# A minibinder against Burkholderia ubonensis acyl carrier protein

The starting design was a 94-residue helical minibinder that sat with its third and fourth helices against the acyl carrier protein of Burkholderia ubonensis. Every verdict on binding here, like every structure, came from computation rather than measurement.

Target sequence: MNAVTSSSTREQDAQAIFEWCAKYIGQILNLEPERIVQTDSLDVLGLDSATATSMVIELENRFGVDVPIAMVFAEPTLGDIAYRIAERMADAACERGAA

Starting design: PDEEEMLAEFLRIARTGDREAFERYFDEMLRLRRELIEARDRARREGDEERARELQRKVRRIRREILLALRAYAQSGGDKEDFDEFAERLAAAE

The predicted pose of the binder on its target:
Amino acid sequence: MNAVTSSSTREQDAQAIFEWCAKYIGQILNLEPERIVQTDSLDVLGLDSATATSMVIELENRFGVDVPIAMVFAEPTLGDIAYRIAERMADAACERGAA
Amino acid sequence: PDEEEMLAEFLRIARTGDREAFERYFDEMLRLRRELIEARDRARREGDEERARELQRKVRRIRREILLALRAYAQSGGDKEDFDEFAERLAAAE
Repeated sequence: MNAVTSSSTREQDAQAIFEWCAKYIGQILNLEPERIVQTDSLDVLGLDSATATSMVIELENRFGVDVPIAMVFAEPTLGDIAYRIAERMADAACERGAA
Repeated sequence: PDEEEMLAEFLRIARTGDREAFERYFDEMLRLRRELIEARDRARREGDEERARELQRKVRRIRREILLALRAYAQSGGDKEDFDEFAERLAAAE
């Protein structure tokens, strides 16, 4: 069995963020995380503004990156959201590597 | 000027769901954040990296407090349309 490729840290971060979101949302909706897929949107899943804000706050705490709330609503697929957050993590790590 | 008391009051106001009071504090926080960003950028141009890092920490702290207040406002029955406007204004200020 070949090991999971690690050729892109950004892709690894995006997958981890998506999985975290799926687990978080699954707890709120009483769904198994496997029922939540990359192409799902927050609207379709039925998350309101307060719940989405809570998720953003926990994402920022968990991953150490700012997450614009408007981005979360403007690009409603979880996969796209996760990828955009991973991009911000890469940018932030580059800027803070010397700190 | 006790920054911690102002931030605590902002959160307390958010929990009341009072739109007018919340908006006044929200606008004040955005203005403070903008001033800190300008000071940070000035420090970077002057080569004062230590001051720039301290100011960046304050910028991030203010943002976190705004997010906590937004959540509290939404949880306390704040108008959803007003919440969406505030969230959009925060993103635009970044």

Binder helix 3 supplied most of the interface. Its Arg60 formed a salt bridge with target Asp66, while its Arg63 paired with target Glu60 and Asp66 and hydrogen-bonded to the backbone of Val67. Further along, binder Leu67, Leu68 and Arg71 gathered around target Ile57, and binder Ala74 rested on target Ala50. From helix 4, Phe83 and Asp84 met target Ser49.

## The middle of helix 3

The first variant, p.Leu70Ile, ranked far worse than the starting design. Binder Leu70 had only grazed target Ile69, yet with isoleucine there the model found no reliable placement for the binder. So light a contact did not explain the result, though branching close to the backbone may have disturbed the packing of helix 3.

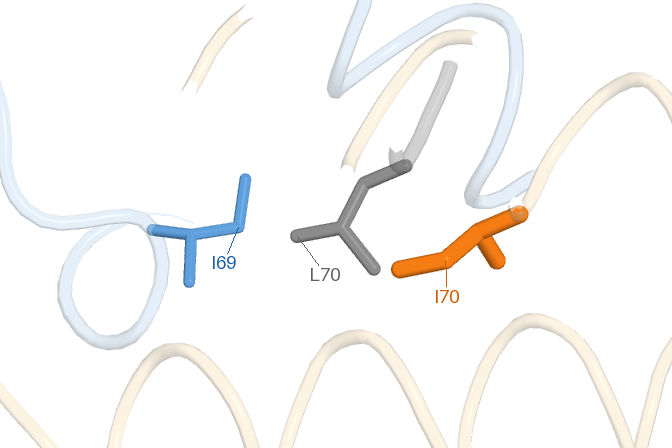
The p.Leu70Ile swap beside target Ile69, with the old side chain in gray, the new one in orange and the target residue in blue. Throughout, dashed lines are the polar contacts of just the one model drawn; the text counts only contacts that most of the models share.

With p.Arg63Asn + p.Gln75Phe, predicted affinity fell steeply, and the binding geometry became uncertain. Asparagine is short and neutral, so it could not reproduce the salt bridges from binder Arg63 to target Glu60 and Asp66. Binder Gln75 had merely brushed target Ala50, which made the arginine the likelier cause, although the swaps were not separated.

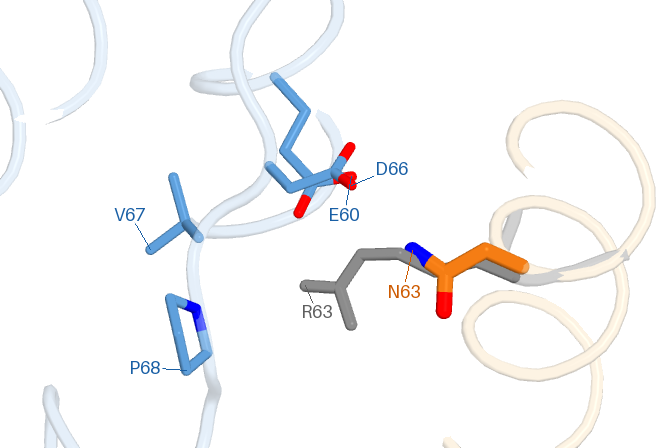
The p.Arg63Asn swap, laid onto the earlier design's pose, with target Glu60, Asp66, Val67 and Pro68.

The pair p.Arg63Ile + p.Leu67Pro was predicted to be severely damaging, and gave no trustworthy complex. It removed both the arginine facing the target's acidic residues and the leucine covering target Ile57 and Ile69. Proline also lacks the backbone hydrogen that a helix needs, so lost charge, lost packing or a distorted helix 3 could each have contributed.

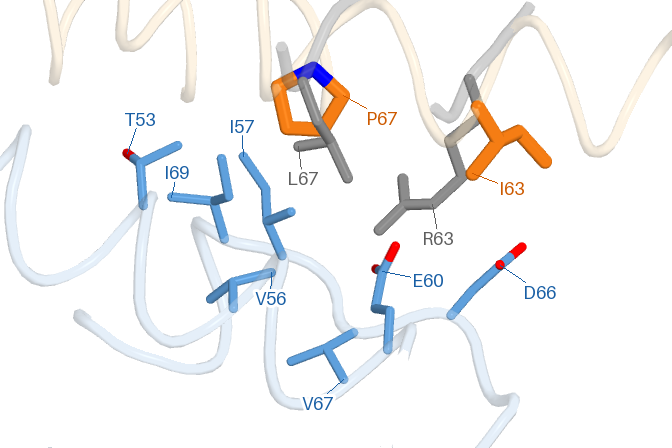
The p.Arg63Ile + p.Leu67Pro swaps, laid onto the earlier pose, near target Ile57, Glu60, Asp66 and Ile69.

## The edges of the interface

By the model, p.Ala87Asn was less likely to bind than the starting design. On binder helix 4, Ala87 had scarcely reached target Ile69, whereas asparagine settled against it. The added contact evidently did not help, perhaps because a polar amide gave up water to lie on a hydrocarbon side chain.

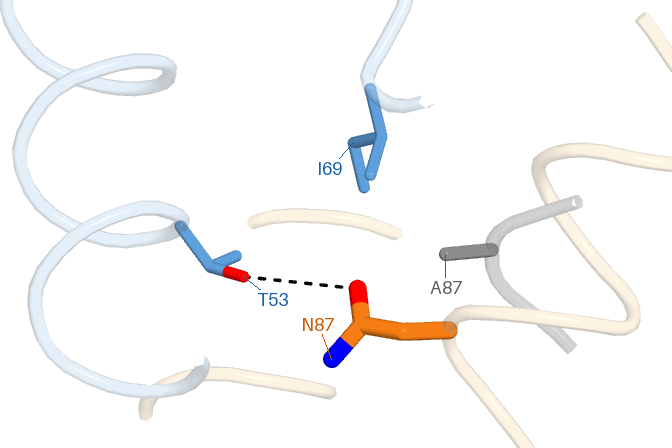
The p.Ala87Asn swap with target Thr53 and Ile69.

The variant p.Leu68Gln + p.Glu94Gln was predicted to be tolerated, ranking about level with the start, and was not kept. Binder Gln68 only skimmed target Ile57, where leucine had packed, and the binder's last residue traded a faint touch on target Pro68 for one on Asp66. Binder Arg71 also left target Ile57, while binder Phe83 gained target Ile69. Leu68 therefore seemed dispensable, unless the other changes offset its loss.

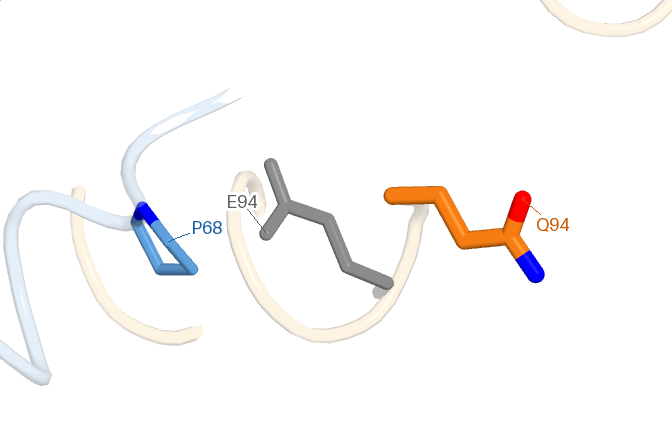
The p.Glu94Gln swap beside target Pro68.

Predicted affinity hardly moved with p.Arg53His, so the starting design stayed in place. Binder Arg53, early in helix 3, had made only glancing contact with the target's terminal Ala99, and histidine found no lasting partner. Little appeared to be at stake there.

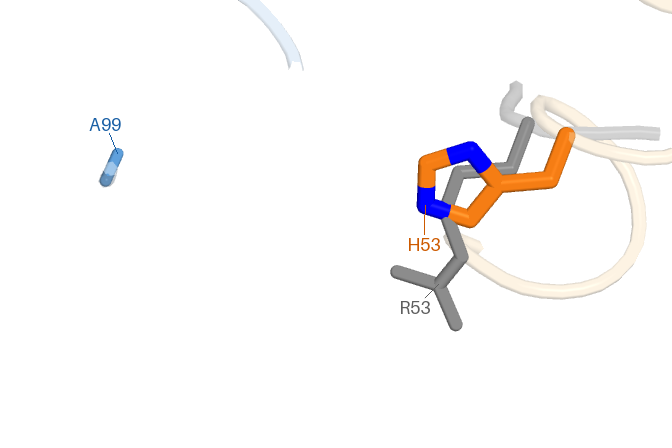
The p.Arg53His swap with target Ala99.

## Helix 4 and its surroundings

Combining p.Leu70Val + p.Asp84Gly made the design far less likely to bind, by the model, which could no longer place it with confidence. Glycine removed the side chain that had hydrogen-bonded to target Ser49 and may have loosened helix 4. Valine, however, branches near the backbone just as isoleucine does, so the swap at binder position 70 might have been enough alone.

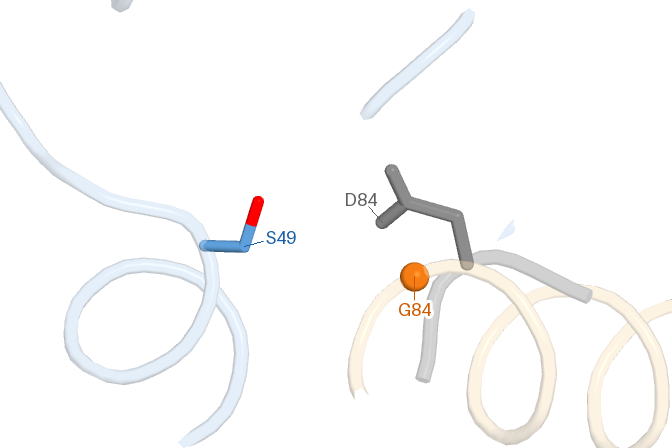
The p.Asp84Gly swap next to target Ser49.

The variant p.Glu20Asp + p.Glu88Lys ranked better and became the best design so far. Neither binder position, on helices 2 and 4 respectively, held a steady target contact before or after, so contacts did not account for the gain. Replacing a negative charge with a positive one may have suited the acidic target at longer range, but neither swap was tested alone.

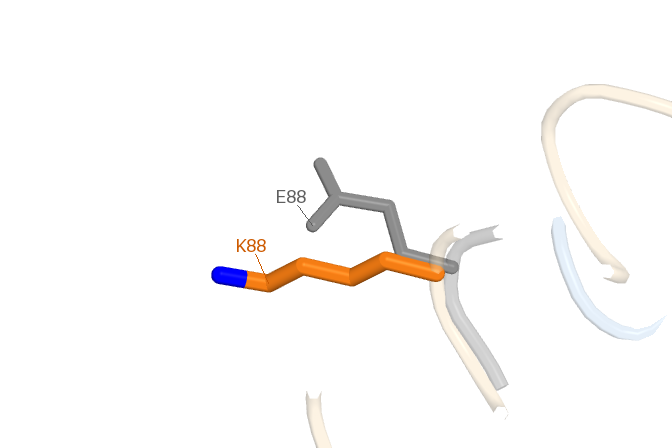
The p.Glu88Lys swap, with the old binder laid onto the new pose and no target residue close enough to draw.

On that new background, p.Arg63Phe + p.Asp84Glu sent predicted affinity sharply down and left the pose unresolved. Phenylalanine could replace neither the salt bridge from binder Arg63 to target Glu60 nor its hydrogen bond to the Val67 backbone. The longer acid facing target Ser49 may also have mattered, but every variant lacking Arg63 had fared similarly.

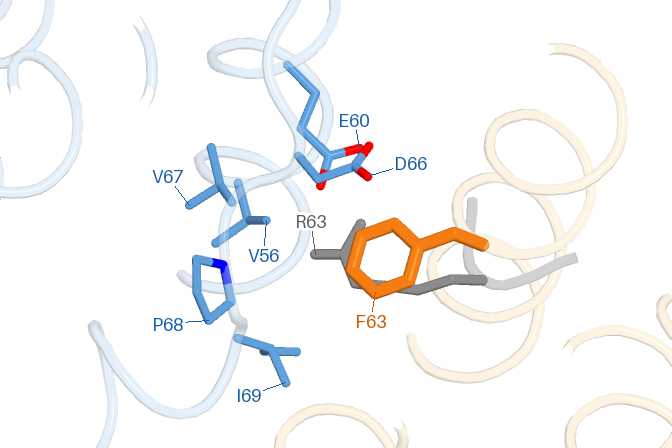
The p.Arg63Phe swap among target residues including Glu60, Asp66 and Val67.

The single swap p.Asp84Val was predicted to be advantageous and was carried forward. Binder position 84 gave up its hydrogen bond to target Ser49 and lay against target Phe73, a natural partner for a nonpolar side chain. Binder Lys88 also reached that ring, binder Phe83 gained target Val72, and binder Arg71 hydrogen-bonded to target Ser54. These gains apparently outweighed the lost packing of binder Ala91 on target Ala70 and binder Glu94 on target Pro68.

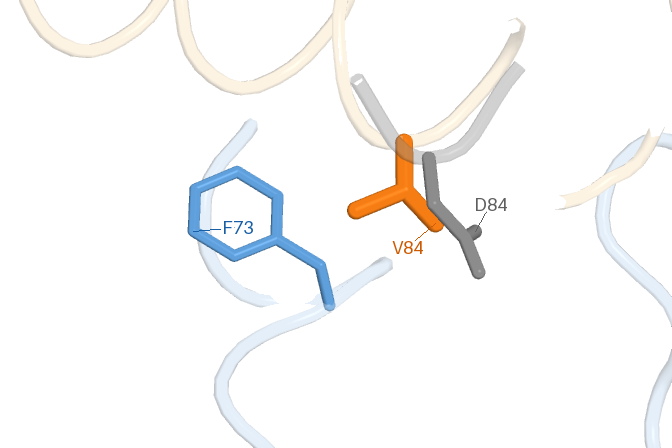
The p.Asp84Val swap with target Phe73, the old binder laid onto the new pose.

## Around target Ile57, Ile69 and Phe73

Against the valine-bearing design, p.Leu67Tyr ranked worse. The binder's new tyrosine kept the leucine's contacts with target Ile57 and Ile69, added Val56, and hydrogen-bonded to the target backbone at Val67 and Ile69. The richer contacts did not explain the decline; possibly the larger ring crowded the middle of the interface.

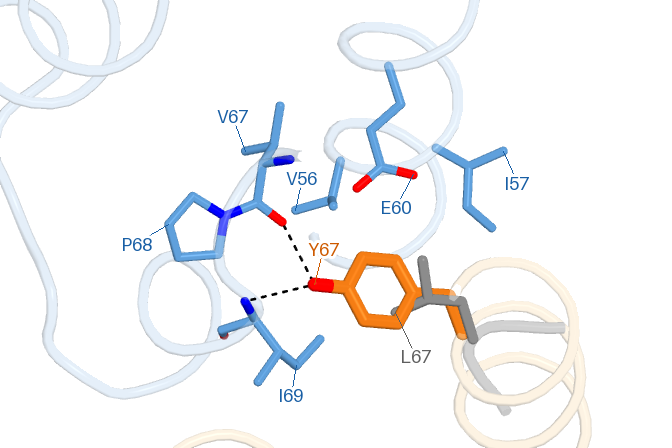
The p.Leu67Tyr swap among target residues including Val56, Ile57, Val67 and Ile69.

Predicted affinity fell with p.Lys88Tyr + p.Leu90Asn. Binder position 88 moved from target Phe73 to Ala70, and Asn90 lost the leucine's hold on target Ile69. Binder Val84 and Ala87 also came off target Phe73, with Ala87 gaining target Ala70, while binder Phe83 switched from target Val72 to Phe73. Poorer coverage of this nonpolar patch was a plausible cause, though it could not be assigned to either swap.

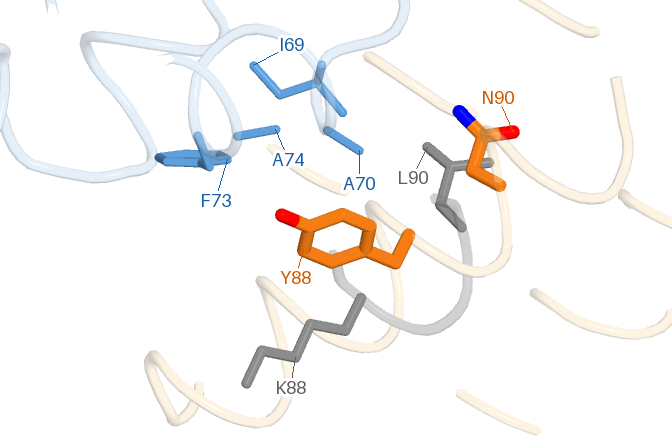
The p.Lys88Tyr + p.Leu90Asn swaps with target Ile69, Ala70, Phe73 and Ala74.

The model rated p.Arg71Leu + p.Lys88Glu much less likely to bind and offered no dependable pose. Binder Arg71 had lain across target Thr53 and Ser54, hydrogen-bonding to the serine, and binder Lys88 had leaned on target Phe73. Both swaps made the binder more negative, which probably suited the acidic target poorly. Since the starting design had held a pose with Glu88, suspicion fell more on losing Arg71.

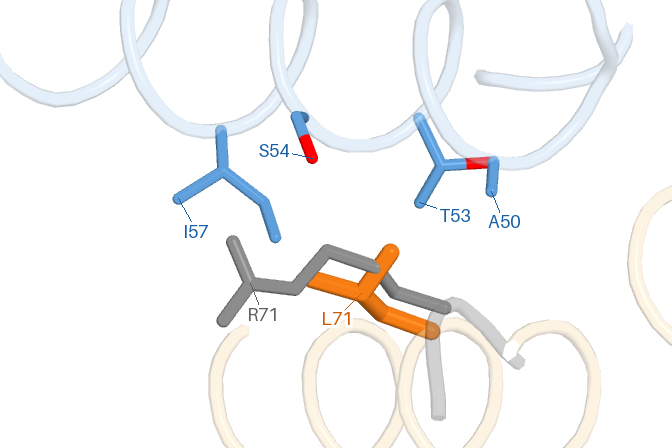
The p.Arg71Leu swap with target Ala50, Thr53, Ser54 and Ile57.

With p.Phe83Met + p.Val84Asp, predicted affinity rose, giving a new best design so far. Binder Met83 rested on target Ala50, where phenylalanine had met Ser49 and Val72, and the restored Asp84 exchanged target Phe73 for the hydrogen bond to Ser49. On helix 3, Arg64 gained a salt bridge to target Glu60, and Leu67 traded target Ile69 for Val56. Binder Arg71 paired with target Glu58, giving up its packing on Thr53 and its hydrogen bond to Ser54.

Valine had outranked aspartate when binder position 83 was phenylalanine, so the preference at 84 may have depended on its neighbour. Alternatively, methionine may have more than paid for the reversal.

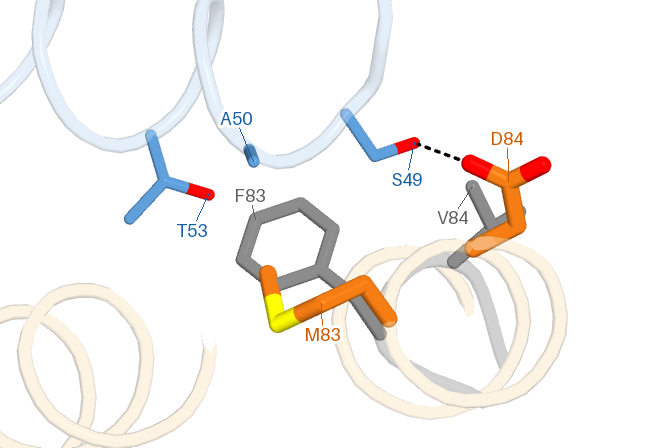
The p.Phe83Met + p.Val84Asp swaps with target Ser49, Ala50 and Thr53, the old binder laid onto the new pose.

## Along helices 2 and 3

The swap p.Glu46Ala left the ranking essentially unchanged and was not adopted. Neither glutamate nor alanine at this site on binder helix 2 kept any regular contact with the target. Removing a negative charge was thus not enough in itself, at least here.

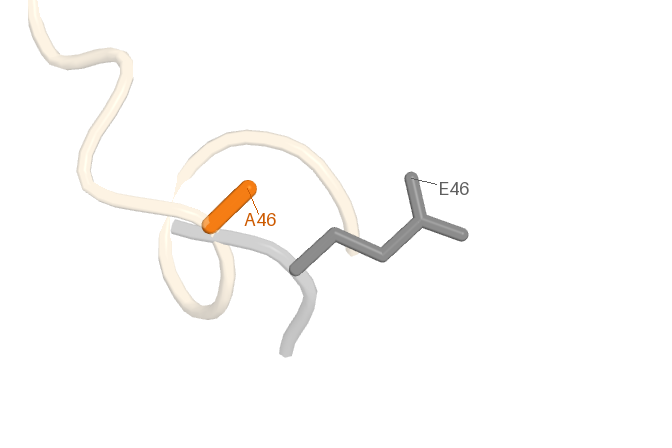
The p.Glu46Ala swap, with no target residue near enough to show.

For p.Arg64Thr + p.Arg71Glu, the predicted effect was heavily damaging, and no convincing complex emerged. Binder Arg64 had paired with target Glu60 and hydrogen-bonded to Asn61, while binder Arg71 had lain on target Ser54 and Ile57 and paired with Glu58. The swaps removed these salt bridges and would have set an acid opposite Glu58. Lost attraction and added repulsion were both plausible, and their shares were unknown.

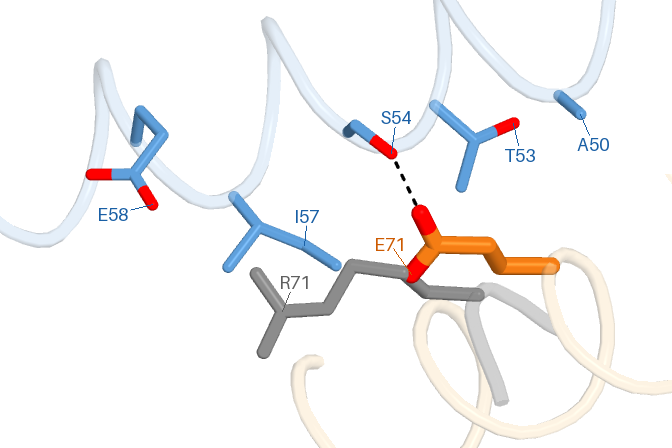
The p.Arg71Glu swap with target Ala50, Thr53, Ser54, Ile57 and Glu58.

The variant p.Tyr73Phe was predicted to be tolerated, with no clear gain, and was not retained. Binder position 73, on helix 3, had no stable target contact with or without its hydroxyl. Binder Lys80 lost its packing on target Asp48, apparently at little cost.

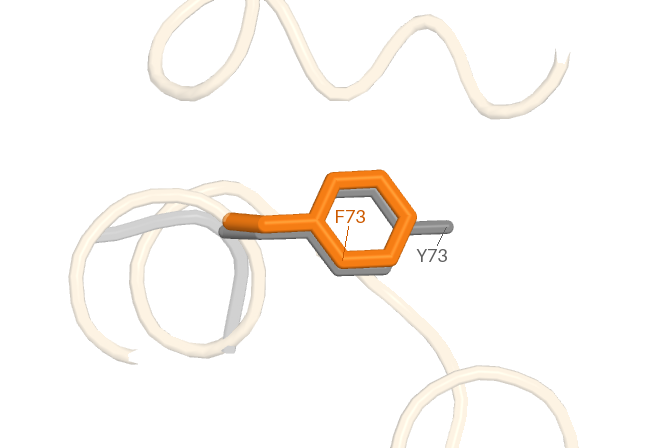
The binder's p.Tyr73Phe swap, with no target residue within drawing range.

## The whole interface

The best design overall carried p.Glu20Asp + p.Phe83Met + p.Glu88Lys, with position 84 back at its original aspartate. It ranked far better than the start, and its interface was predicted with confidence.

Final design: PDEEEMLAEFLRIARTGDRDAFERYFDEMLRLRRELIEARDRARREGDEERARELQRKVRRIRREILLALRAYAQSGGDKEDMDEFAKRLAAAE

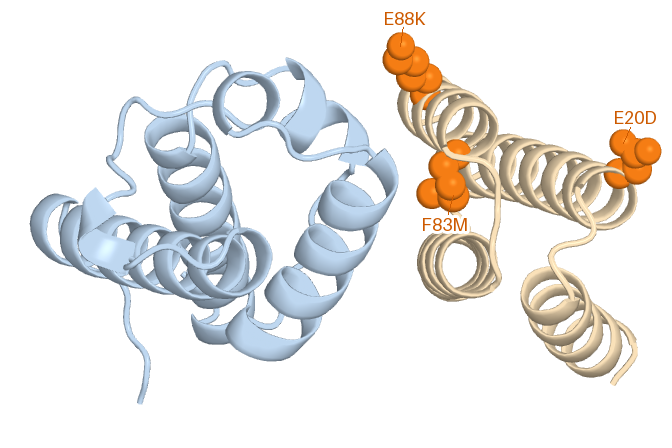
The whole final complex, with the target in pale blue, the binder in pale orange and the side chains that differ from the start as orange spheres.

The predictions favored a row of arginines on binder helix 3 facing the target's acids: Arg60 at Asp66, Arg63 at Glu60 and Asp66, Arg64 at Glu60, and Arg71 at Glu58. Every variant that lost Arg63 or Arg71 ranked far worse, although each carried a second swap. Between them, leucine was preferred to tyrosine at binder position 67, against target Val56 and Ile57, whereas position 68 appeared to accept glutamine.

On helix 4, the favored arrangement put Met83 on target Ala50 and Asp84 at target Ser49, with valine preferred at 84 when binder Phe83 was present. Binder Ala87, Leu90 and Ala91 gave nonpolar cover to target Ile69, Ala70 and Phe73, and the terminal Glu94 hydrogen-bonded to the target backbone there. Lysine was favored at binder position 88, though it was never tested alone.

The predictions argued against stripping positive charge from the binding face, placing asparagine on the nonpolar patch, putting proline in helix 3, and replacing binder Leu70 with a side chain branched near the backbone.